# Shaping an antibody against a Microcystis cytidine deaminase

A glutamine on a loop of this Microcystis cytidine deaminase sits where the antibody's heavy chain (HC) and light chain (LC) meet, flanked by a threonine and a second glutamine. Every structure and outcome here is a computed prediction, not a measurement.

The target sequence: MTLSEQERQQLCDTAREVAKLSYSPYSRFRVGAAVLTDKKIYAGTNVENASYGLSLCAERATLAQIIAAGDREVRAIAIACIDGKNDISQLTPCGACRQWIAELAPQAEIIVCGTQQNYRFNLSDLLPFSFRF

The starting antibody Fv: VH: DVQLQESGPSLVKPSQTLSLTCSVTGDDISHQAWSWIRKFPGNRLEYMGYVGYDGDSGYNPSLKSRISITRDTSKNQYYLDLNSVTTEDTATYYCANGELEYWGQGTLVTVSA VL: DIVLTQSPATLSVTPGNSVSLSCRASQSVGNLLHWYQQKSHESPRLLIKYAKRLESGIPSRFSGSGSGTDFTLSINSVETEDFGMYFCQQPIKNPYTFGGGTKLEIK

A model of the two together, with the target as the first chain:
């Protein structure tokens, strides 16, 4: 479903604001996610662990909240990192997050909120973990 | 709904600073990035740089020593300053949003003695 | 910088015929390639984002294809309003760059 530019802007602002609450002591990169459903906006952050395999991406943390709230109809997922200058290769969903999005929100618009612009993908457009084309 | 309008001088002398203003209506400029692009005679387009949603700027490395892009959120305007111009800086200058979806009409700036 | 090379530099076409415009990137840009039209005395107009996504209000005779380094803009049954300049643009790395353009003109 197509979002308005106002909705995209609100989601990116929300993702940037919630990123300030991130638990990211190891990478020091604070990441936020804002997810729009038919009902409301959910927000979440990355939660790191000293064992990096146990870390939780902002996208997955937010999708878990939505399921726990009994909500299902995800329209959009916005992701932002507020530390450093990030290019798109650093902000696209990782493989685990892509699998969760495929399962739980296959039709959602994915918004990568960058400093220079916001990027808009659907799931079929998702790039690998880096832009090594 | 979003409209951008360039303003500034149409003639600038070599070695001076080219200063342009982009006035934005229909959106709050603090919520996204805003860009400057120029089109040279002969139809070559050059991305010059931007001011980001956070107020930091990024520039084309070819211009980095001469360019400044800033904003004033209270006036909903952003600005281009290009120092030490030469005749090679003669171009039509466009303002645009960060995604390059909304463009101003463009303003021709001629650099001539 | 990522160099975008467009060919041909000029295309002459009789209205009603179809054309293809090429854009080749010096390194992979994935699907991050956009197409713009610029008619005389107008600002650039976004036609296609992400190689293939037609923007709202753009006629369906326009289409885009390609990924990585090789991209094509196709215009089926060119109309007189389609004449002008066409540019490809990459937003993957700063500085954003444009192709040198293809001029579409009446034969």

Numbering runs sequentially along each chain. Antibody residues carry HC or LC, and all others belong to the target. Each variant is compared with the reference, the best design so far.

## HC glycine 98 to serine, HC glutamate 99 to proline

In CDR-H3, the HC Gly98 backbone hydrogen-bonds to Gln117, while HC Glu99 rests against Gln117, near like-charged Glu5. What is the consequence for binding?

Predicted binding is greatly reduced, with no reliable pose. Serine may crowd the loop, or proline may distort it.

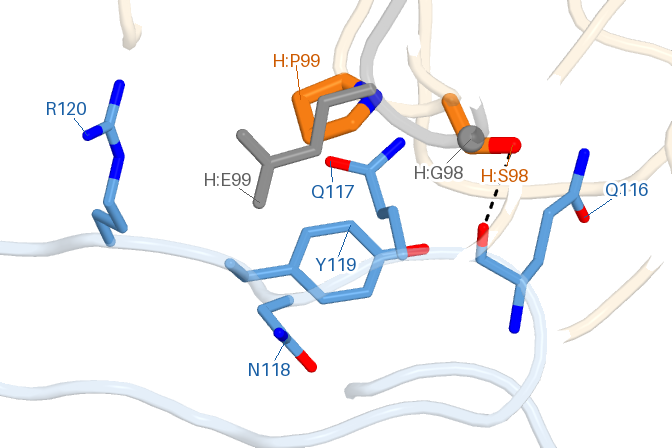
HC glycine 98 to serine and glutamate 99 to proline beside Gln116 through Arg120, with old side chains gray, new ones orange and target residues blue. The close-ups each come from a single predicted structure, whose polar contacts are dashed; only those that persist from model to model count as bonds in the text.

## HC aspartate 27 to lysine, HC leucine 100 to phenylalanine

Neither HC Asp27 in CDR-H1 nor HC Leu100 in CDR-H3 steadily touches the target. Does binding go up, down or stay flat?

Up, in the prediction, and this becomes the reference. HC Lys27 forms a salt bridge with Glu5, and HC Phe100 grazes Gln116. The charge pairing plausibly helps, though its share is not isolated.

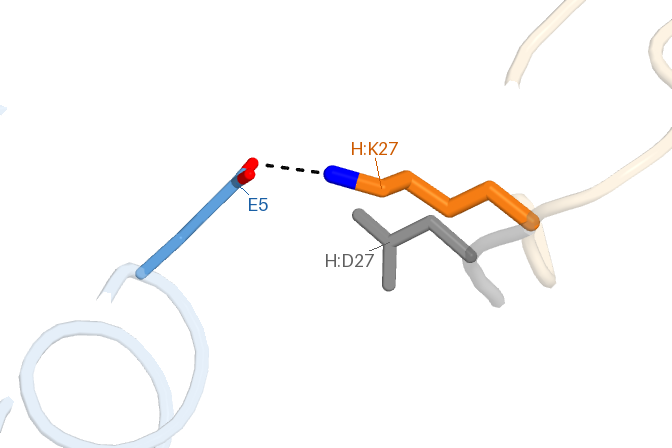
HC aspartate 27 to lysine beside Glu5.

## HC tyrosine 50 to glutamate, LC tyrosine 50 to tryptophan

HC Tyr50 covers Thr115 and Gln116, hydrogen-bonding to the former. LC Tyr50 lies along Arg120 and bonds to its backbone. Is this pair likely to strengthen binding?

No, predicted binding weakens sharply, and no dependable pose emerges. Glutamate sacrifices a broad ring and tryptophan a hydroxyl, and either could matter.

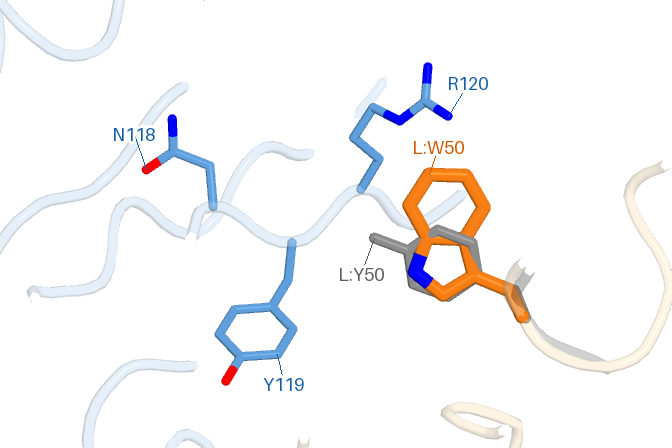
LC tyrosine 50 to tryptophan, laid onto the earlier design's pose, beside Asn118, Tyr119 and Arg120.

## HC alanine 33 to glycine, LC lysine 49 to tryptophan

HC Ala33 in CDR-H1 touches Gln116, and framework LC Lys49 sits near like-charged Arg120. Is the variant tighter or looser?

Tighter, as modelled, making it the reference. HC Gly33 skims Thr115 and Gln116, LC Trp49 brushes Arg120, and HC His31 gains hydrogen bonds to Asp13 and Arg16. Extra room, relieved repulsion or both may be responsible.

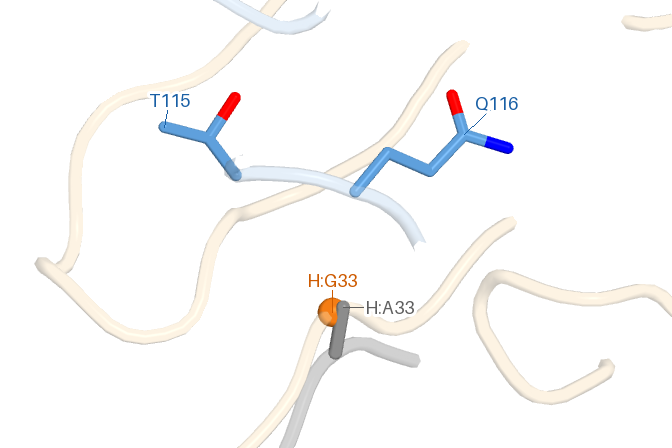
HC alanine 33 to glycine beside Thr115 and Gln116.

## HC aspartate 54 to tryptophan, HC glycine 98 to methionine

HC Asp54 in CDR-H2 grazes Thr115, and the HC Gly98 backbone now bonds to both Gln116 and Gln117. Good idea or bad for binding?

Bad, by prediction: binding drops steeply, leaving no convincing pose. As with serine, a side chain at HC 98 may obstruct the backbone's approach, though the bulky tryptophan could also interfere.

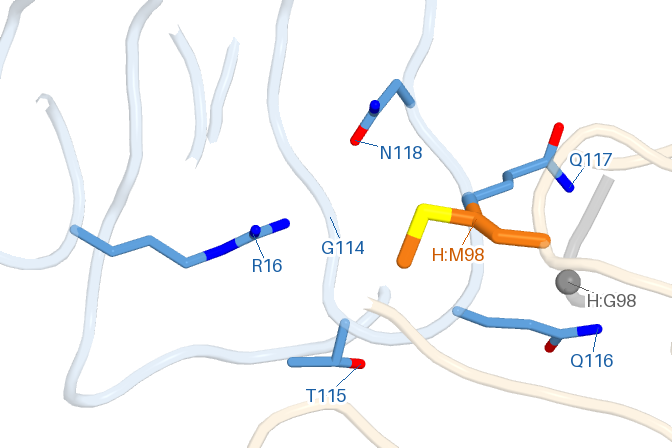
HC glycine 98 to methionine near Thr115, Gln116 and Gln117.

## HC lysine 27 to aspartate, LC tyrosine 96 to phenylalanine

HC Lys27 pairs with Glu5. LC Tyr96 in CDR-L3 hydrogen-bonds to Asn86 and leans on Gln116. Are these mutations worth keeping?

No, computed binding declines. The salt bridge disappears, and LC Phe96 touches Asn86 and Gln116 but has no hydroxyl to bond with. HC His31 also loses its bonds to Asp13 and Arg16, so several polar losses probably contribute.

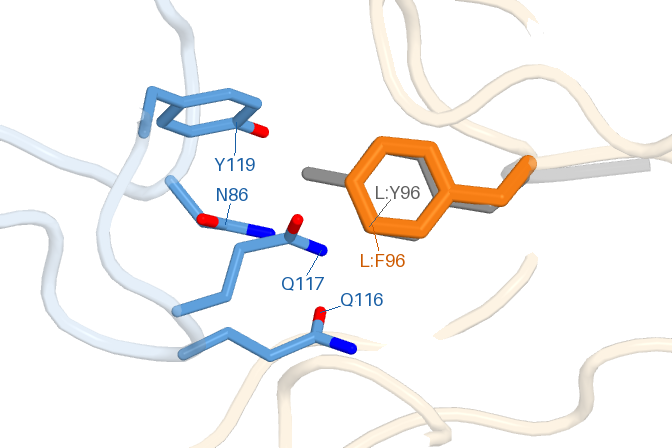
LC tyrosine 96 to phenylalanine beside Asn86, Gln116, Gln117 and Tyr119.

## HC lysine 27 to leucine, HC serine 57 to valine

HC Lys27 holds its salt bridge, while HC Ser57 in CDR-H2 brushes Lys85. What happens to binding?

Predicted binding is reduced. Neither new residue makes steady contact, and HC Tyr47 loses Gln116. Leucine, like aspartate, cannot pair with Glu5, suggesting that the positive charge matters.

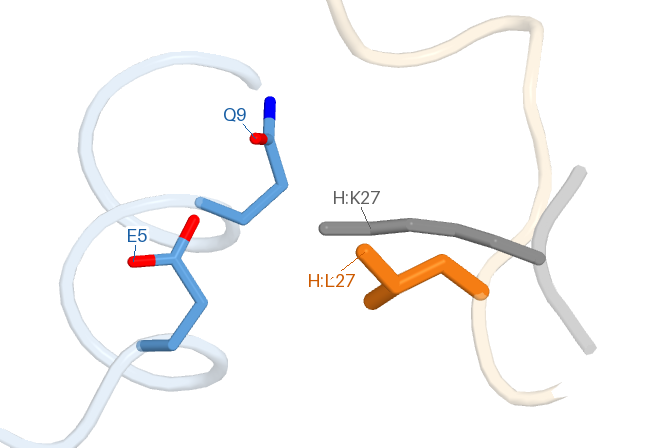
HC lysine 27 to leucine near Glu5 and Gln9.

## HC glycine 33 to leucine, LC leucine 32 to alanine, LC tyrosine 96 to phenylalanine

HC Gly33 skims Thr115 and Gln116, LC Leu32 in CDR-L1 meets Phe121, and LC Tyr96 contacts Asn86 and Gln116. Up, down or flat?

Far down, in the model, with no trustworthy pose. Crowding at HC 33, lost hydrophobic contact and the missing hydroxyl are all possible causes.

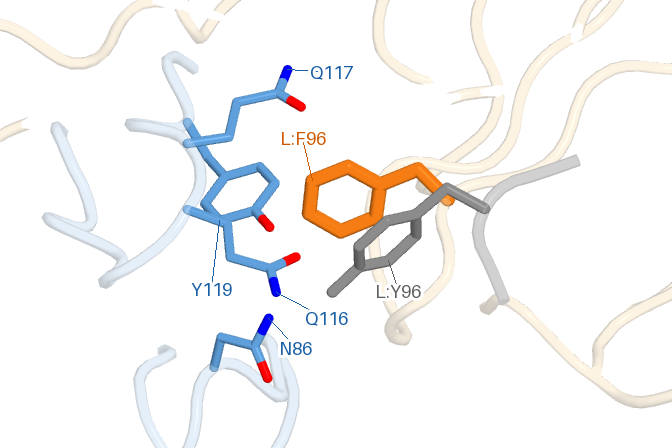
LC tyrosine 96 to phenylalanine with Asn86, Gln116 and Tyr119.

## HC glycine 33 to tyrosine, HC tyrosine 53 to serine, HC serine 57 to threonine

HC Gly33 lies beside Gln116 and HC Ser57 beside Lys85. HC Tyr53 in CDR-H2 rests on Arg16 and Thr115, sharing a backbone hydrogen bond with the latter. Is stronger binding likely?

No, it is predicted to be much weaker, and the pose is unresolved. The variant may add a ring where space is short while removing one that supports the interface.

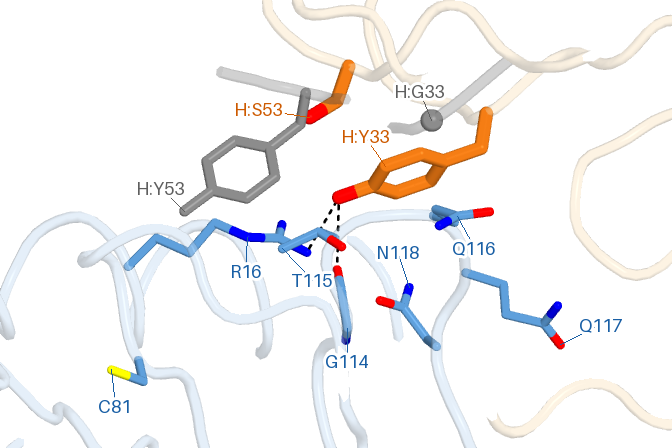
HC glycine 33 to tyrosine and tyrosine 53 to serine near Arg16, Thr115 and Gln116.

## HC glycine 33 to arginine, HC tyrosine 50 to leucine

HC Gly33 lightly touches Thr115 and Gln116. HC Tyr50 covers both, plus Asn86, and hydrogen-bonds to Thr115. Tighter or looser?

Much looser, by prediction, without a credible pose. Arginine probably crowds the site, and leucine offers neither tyrosine's flat face nor its hydroxyl.

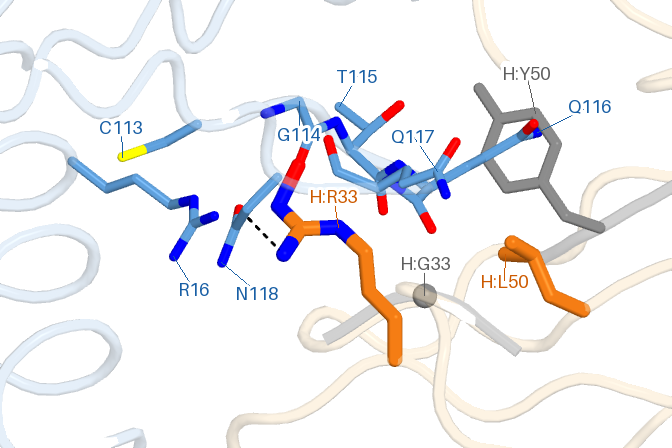
HC glycine 33 to arginine and tyrosine 50 to leucine near Thr115, Gln116 and Gln117.

## HC lysine 27 to aspartate, HC glutamate 99 to asparagine

HC Lys27 pairs with Glu5, while HC Glu99 touches Gln117 and hydrogen-bonds to the Asn118 backbone. Is this a good idea?

No, modelled binding drops heavily. The salt bridge goes, and HC Asn99 keeps Gln117 but misses Asn118, perhaps because it is shorter. HC Gly98 loses its bond to Gln117, and HC His31 those to Asp13 and Arg16.

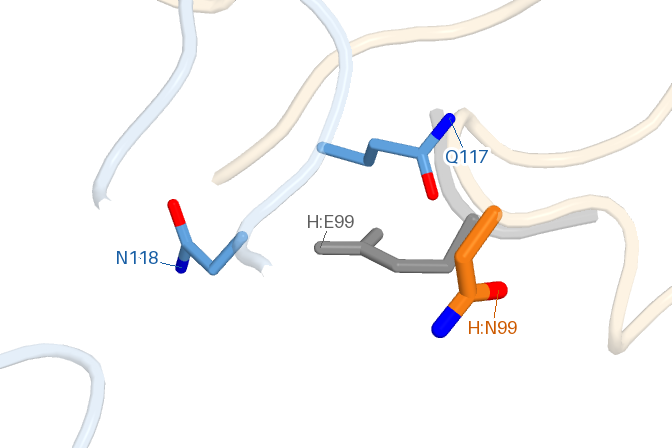
HC glutamate 99 to asparagine beside Gln117 and Asn118.

## HC tyrosine 102 to phenylalanine, LC tyrosine 50 to arginine, LC arginine 53 to phenylalanine

HC Tyr102 hydrogen-bonds to Glu5. In CDR-L2, LC Tyr50 holds Arg120, and LC Arg53 pairs with Asp125 while lying near Arg120. Are these worth adopting?

No, predicted binding declines. LC Arg50 keeps the Arg120 contacts and takes over the Asp125 salt bridge, but neither phenylalanine engages the target. Relocating the bridge apparently does not offset losses that include the Glu5 bond and HC Asp56's pairing with Lys85.

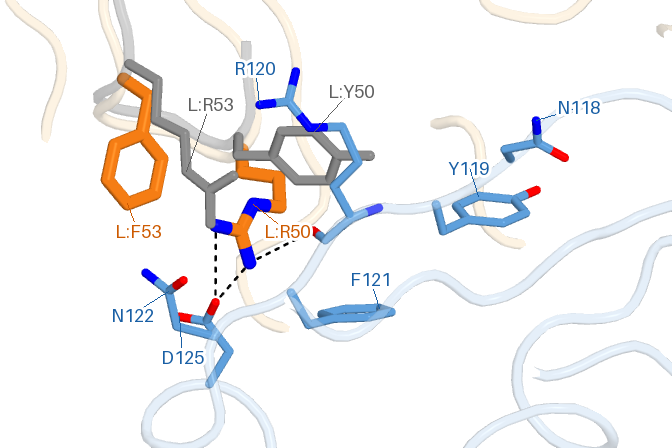
LC tyrosine 50 to arginine and arginine 53 to phenylalanine near Arg120, Phe121 and Asp125.

## HC tyrosine 53 to glutamine, LC proline 91 to asparagine

HC Tyr53 spans Arg16 and Thr115. LC Pro91 in CDR-L3 touches Tyr119 and bonds to it through its backbone. How does binding respond?

It is reduced in the prediction. Both backbone bonds survive, HC Gln53 hydrogen-bonds to Arg16, and LC Asn91 to Gln117. These additions may not repay the lost ring contacts with Thr115 and Tyr119.

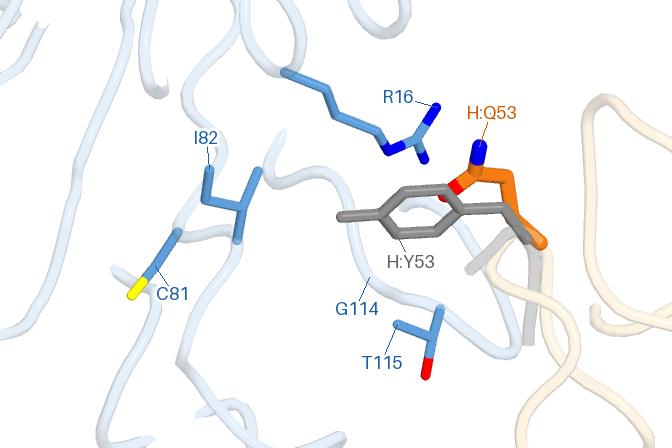
HC tyrosine 53 to glutamine beside Arg16 and Thr115.

## HC glycine 33 to proline, HC aspartate 54 to glutamate

Both old residues lightly touch Thr115, and HC Gly33 also grazes Gln116. Does binding rise, fall or hold?

Computed binding falls a long way. HC Pro33 presses against Gln116, HC Glu54 makes no steady contact, and both HC Tyr53's backbone bond and HC Asp56's salt bridge vanish. Even proline may take enough room to displace CDR-H2.

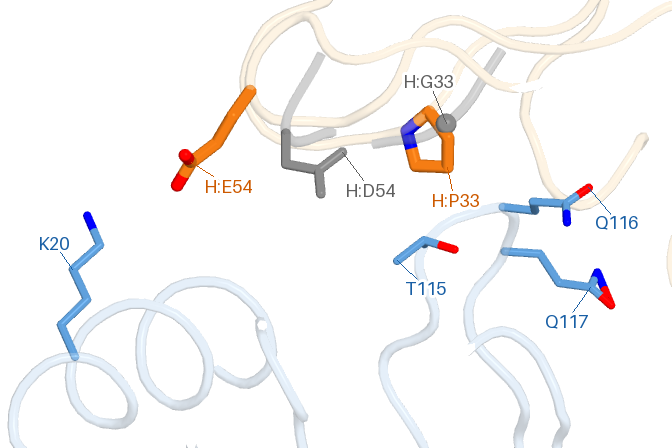
HC glycine 33 to proline and aspartate 54 to glutamate near Lys20, Thr115 and Gln116.

## HC tyrosine 53 to leucine, HC serine 57 to arginine

HC Tyr53 lies against Arg16 and Thr115, and HC Ser57 grazes Lys85. Should these strengthen binding?

No, the model weakens it greatly. HC Leu53 touches the same residues but loses the backbone bond, HC Arg57 finds no partner, and HC His31 loses its bonds to Asp13 and Arg16. Leucine may seat less well than a ring, and arginine may be unwelcome near Lys85.

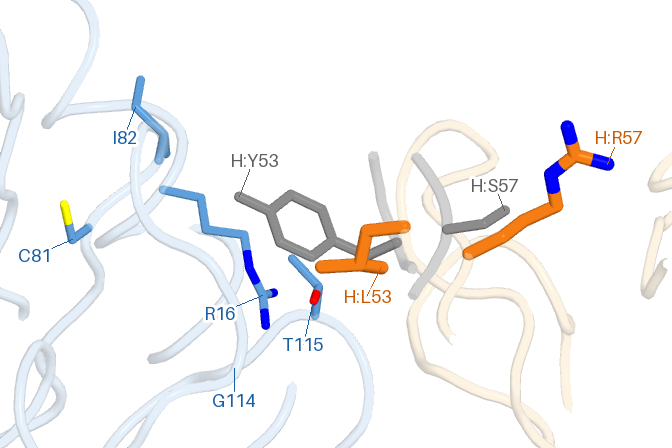
HC tyrosine 53 to leucine and serine 57 to arginine, with Arg16 and Thr115.

## LC glycine 30 to glutamate, LC asparagine 31 to phenylalanine, LC asparagine 94 to glutamine

In CDR-L1, LC Asn31 brushes Phe121 and Asp125. LC Gly30, like LC Asn94 in CDR-L3, lacks steady contact. Is the variant tighter or looser?

Tighter, as predicted, and it becomes the reference. LC Phe31 settles against Phe121 and Asp125, while LC Gln94 hydrogen-bonds to Gln116 and, through its backbone, Asp87. LC Glu30 finds no partner. Aromatic contact and glutamine's longer reach are plausible explanations.

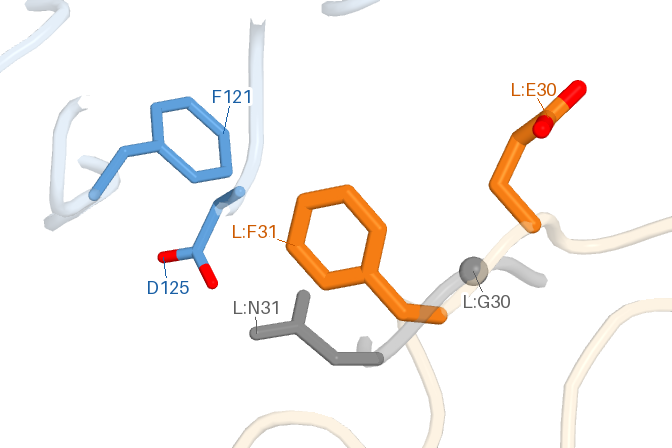
LC asparagine 31 to phenylalanine and glycine 30 to glutamate near Phe121 and Asp125.

## HC lysine 27 to aspartate, LC phenylalanine 31 to asparagine, LC glutamine 94 to asparagine

HC Lys27 pairs with Glu5, LC Phe31 covers Phe121 and Asp125, and LC Gln94 bonds to Asp87 and Gln116. Good idea or bad?

Bad, in the model: binding drops sharply. HC Asp27 only grazes Gln9, LC Asn31 only brushes Asp125, and LC Asn94 disengages. HC His31 again loses Asp13 and Arg16. This supports the value of the replaced residues collectively, without ranking them.

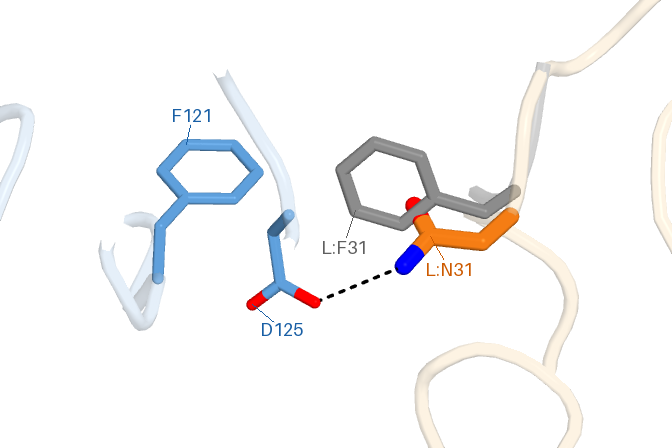
LC phenylalanine 31 to asparagine beside Phe121 and Asp125.

## What the target asks of a binder

The best design carries HC Lys27, Gly33 and Phe100 with LC Glu30, Phe31, Trp49 and Gln94. Its interface is confidently modelled, and its predicted binding far exceeds the start's.

Its sequence: VH: DVQLQESGPSLVKPSQTLSLTCSVTGKDISHQGWSWIRKFPGNRLEYMGYVGYDGDSGYNPSLKSRISITRDTSKNQYYLDLNSVTTEDTATYYCANGEFEYWGQGTLVTVSA VL: DIVLTQSPATLSVTPGNSVSLSCRASQSVEFLLHWYQQKSHESPRLLIWYAKRLESGIPSRFSGSGSGTDFTLSINSVETEDFGMYFCQQPIKQPYTFGGGTKLEIK

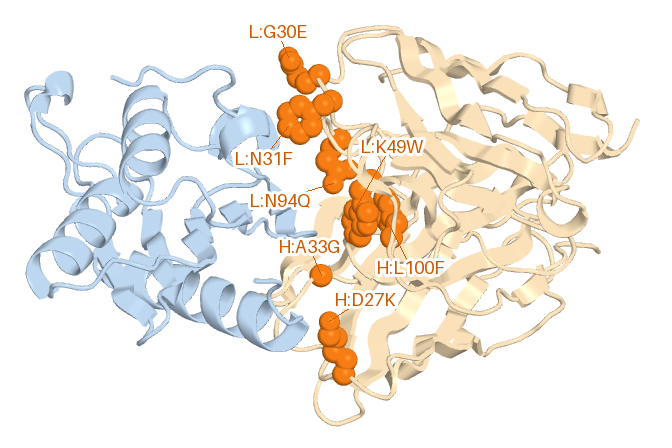
The final complex, with the target pale blue, the binder pale orange and side chains that differ from the start as orange spheres.

Because mutations always came in groups, each position's role is inferred. Against Thr115 through Gln117, the predictions favor glycine at HC 33 and HC 98, framed by tyrosines at HC 50, HC 53 and LC 96. LC Gln94 reaches Gln116, and HC Glu99 reaches the Asn118 backbone.

Around this core they favor complementary charges: HC Lys27 for Glu5, HC Asp56 for Lys85 and LC Arg53 for Asp125. HC His31 supplies hydrogen bonds to Asp13 and Arg16, while the aromatic LC Phe31 and LC Tyr50 cover Phe121.

They disfavor bulk at the two glycines, loss of the interface tyrosines' rings or hydroxyls, an acidic or hydrophobic residue at HC 27, and probably a positive charge at LC 49, beside Arg120.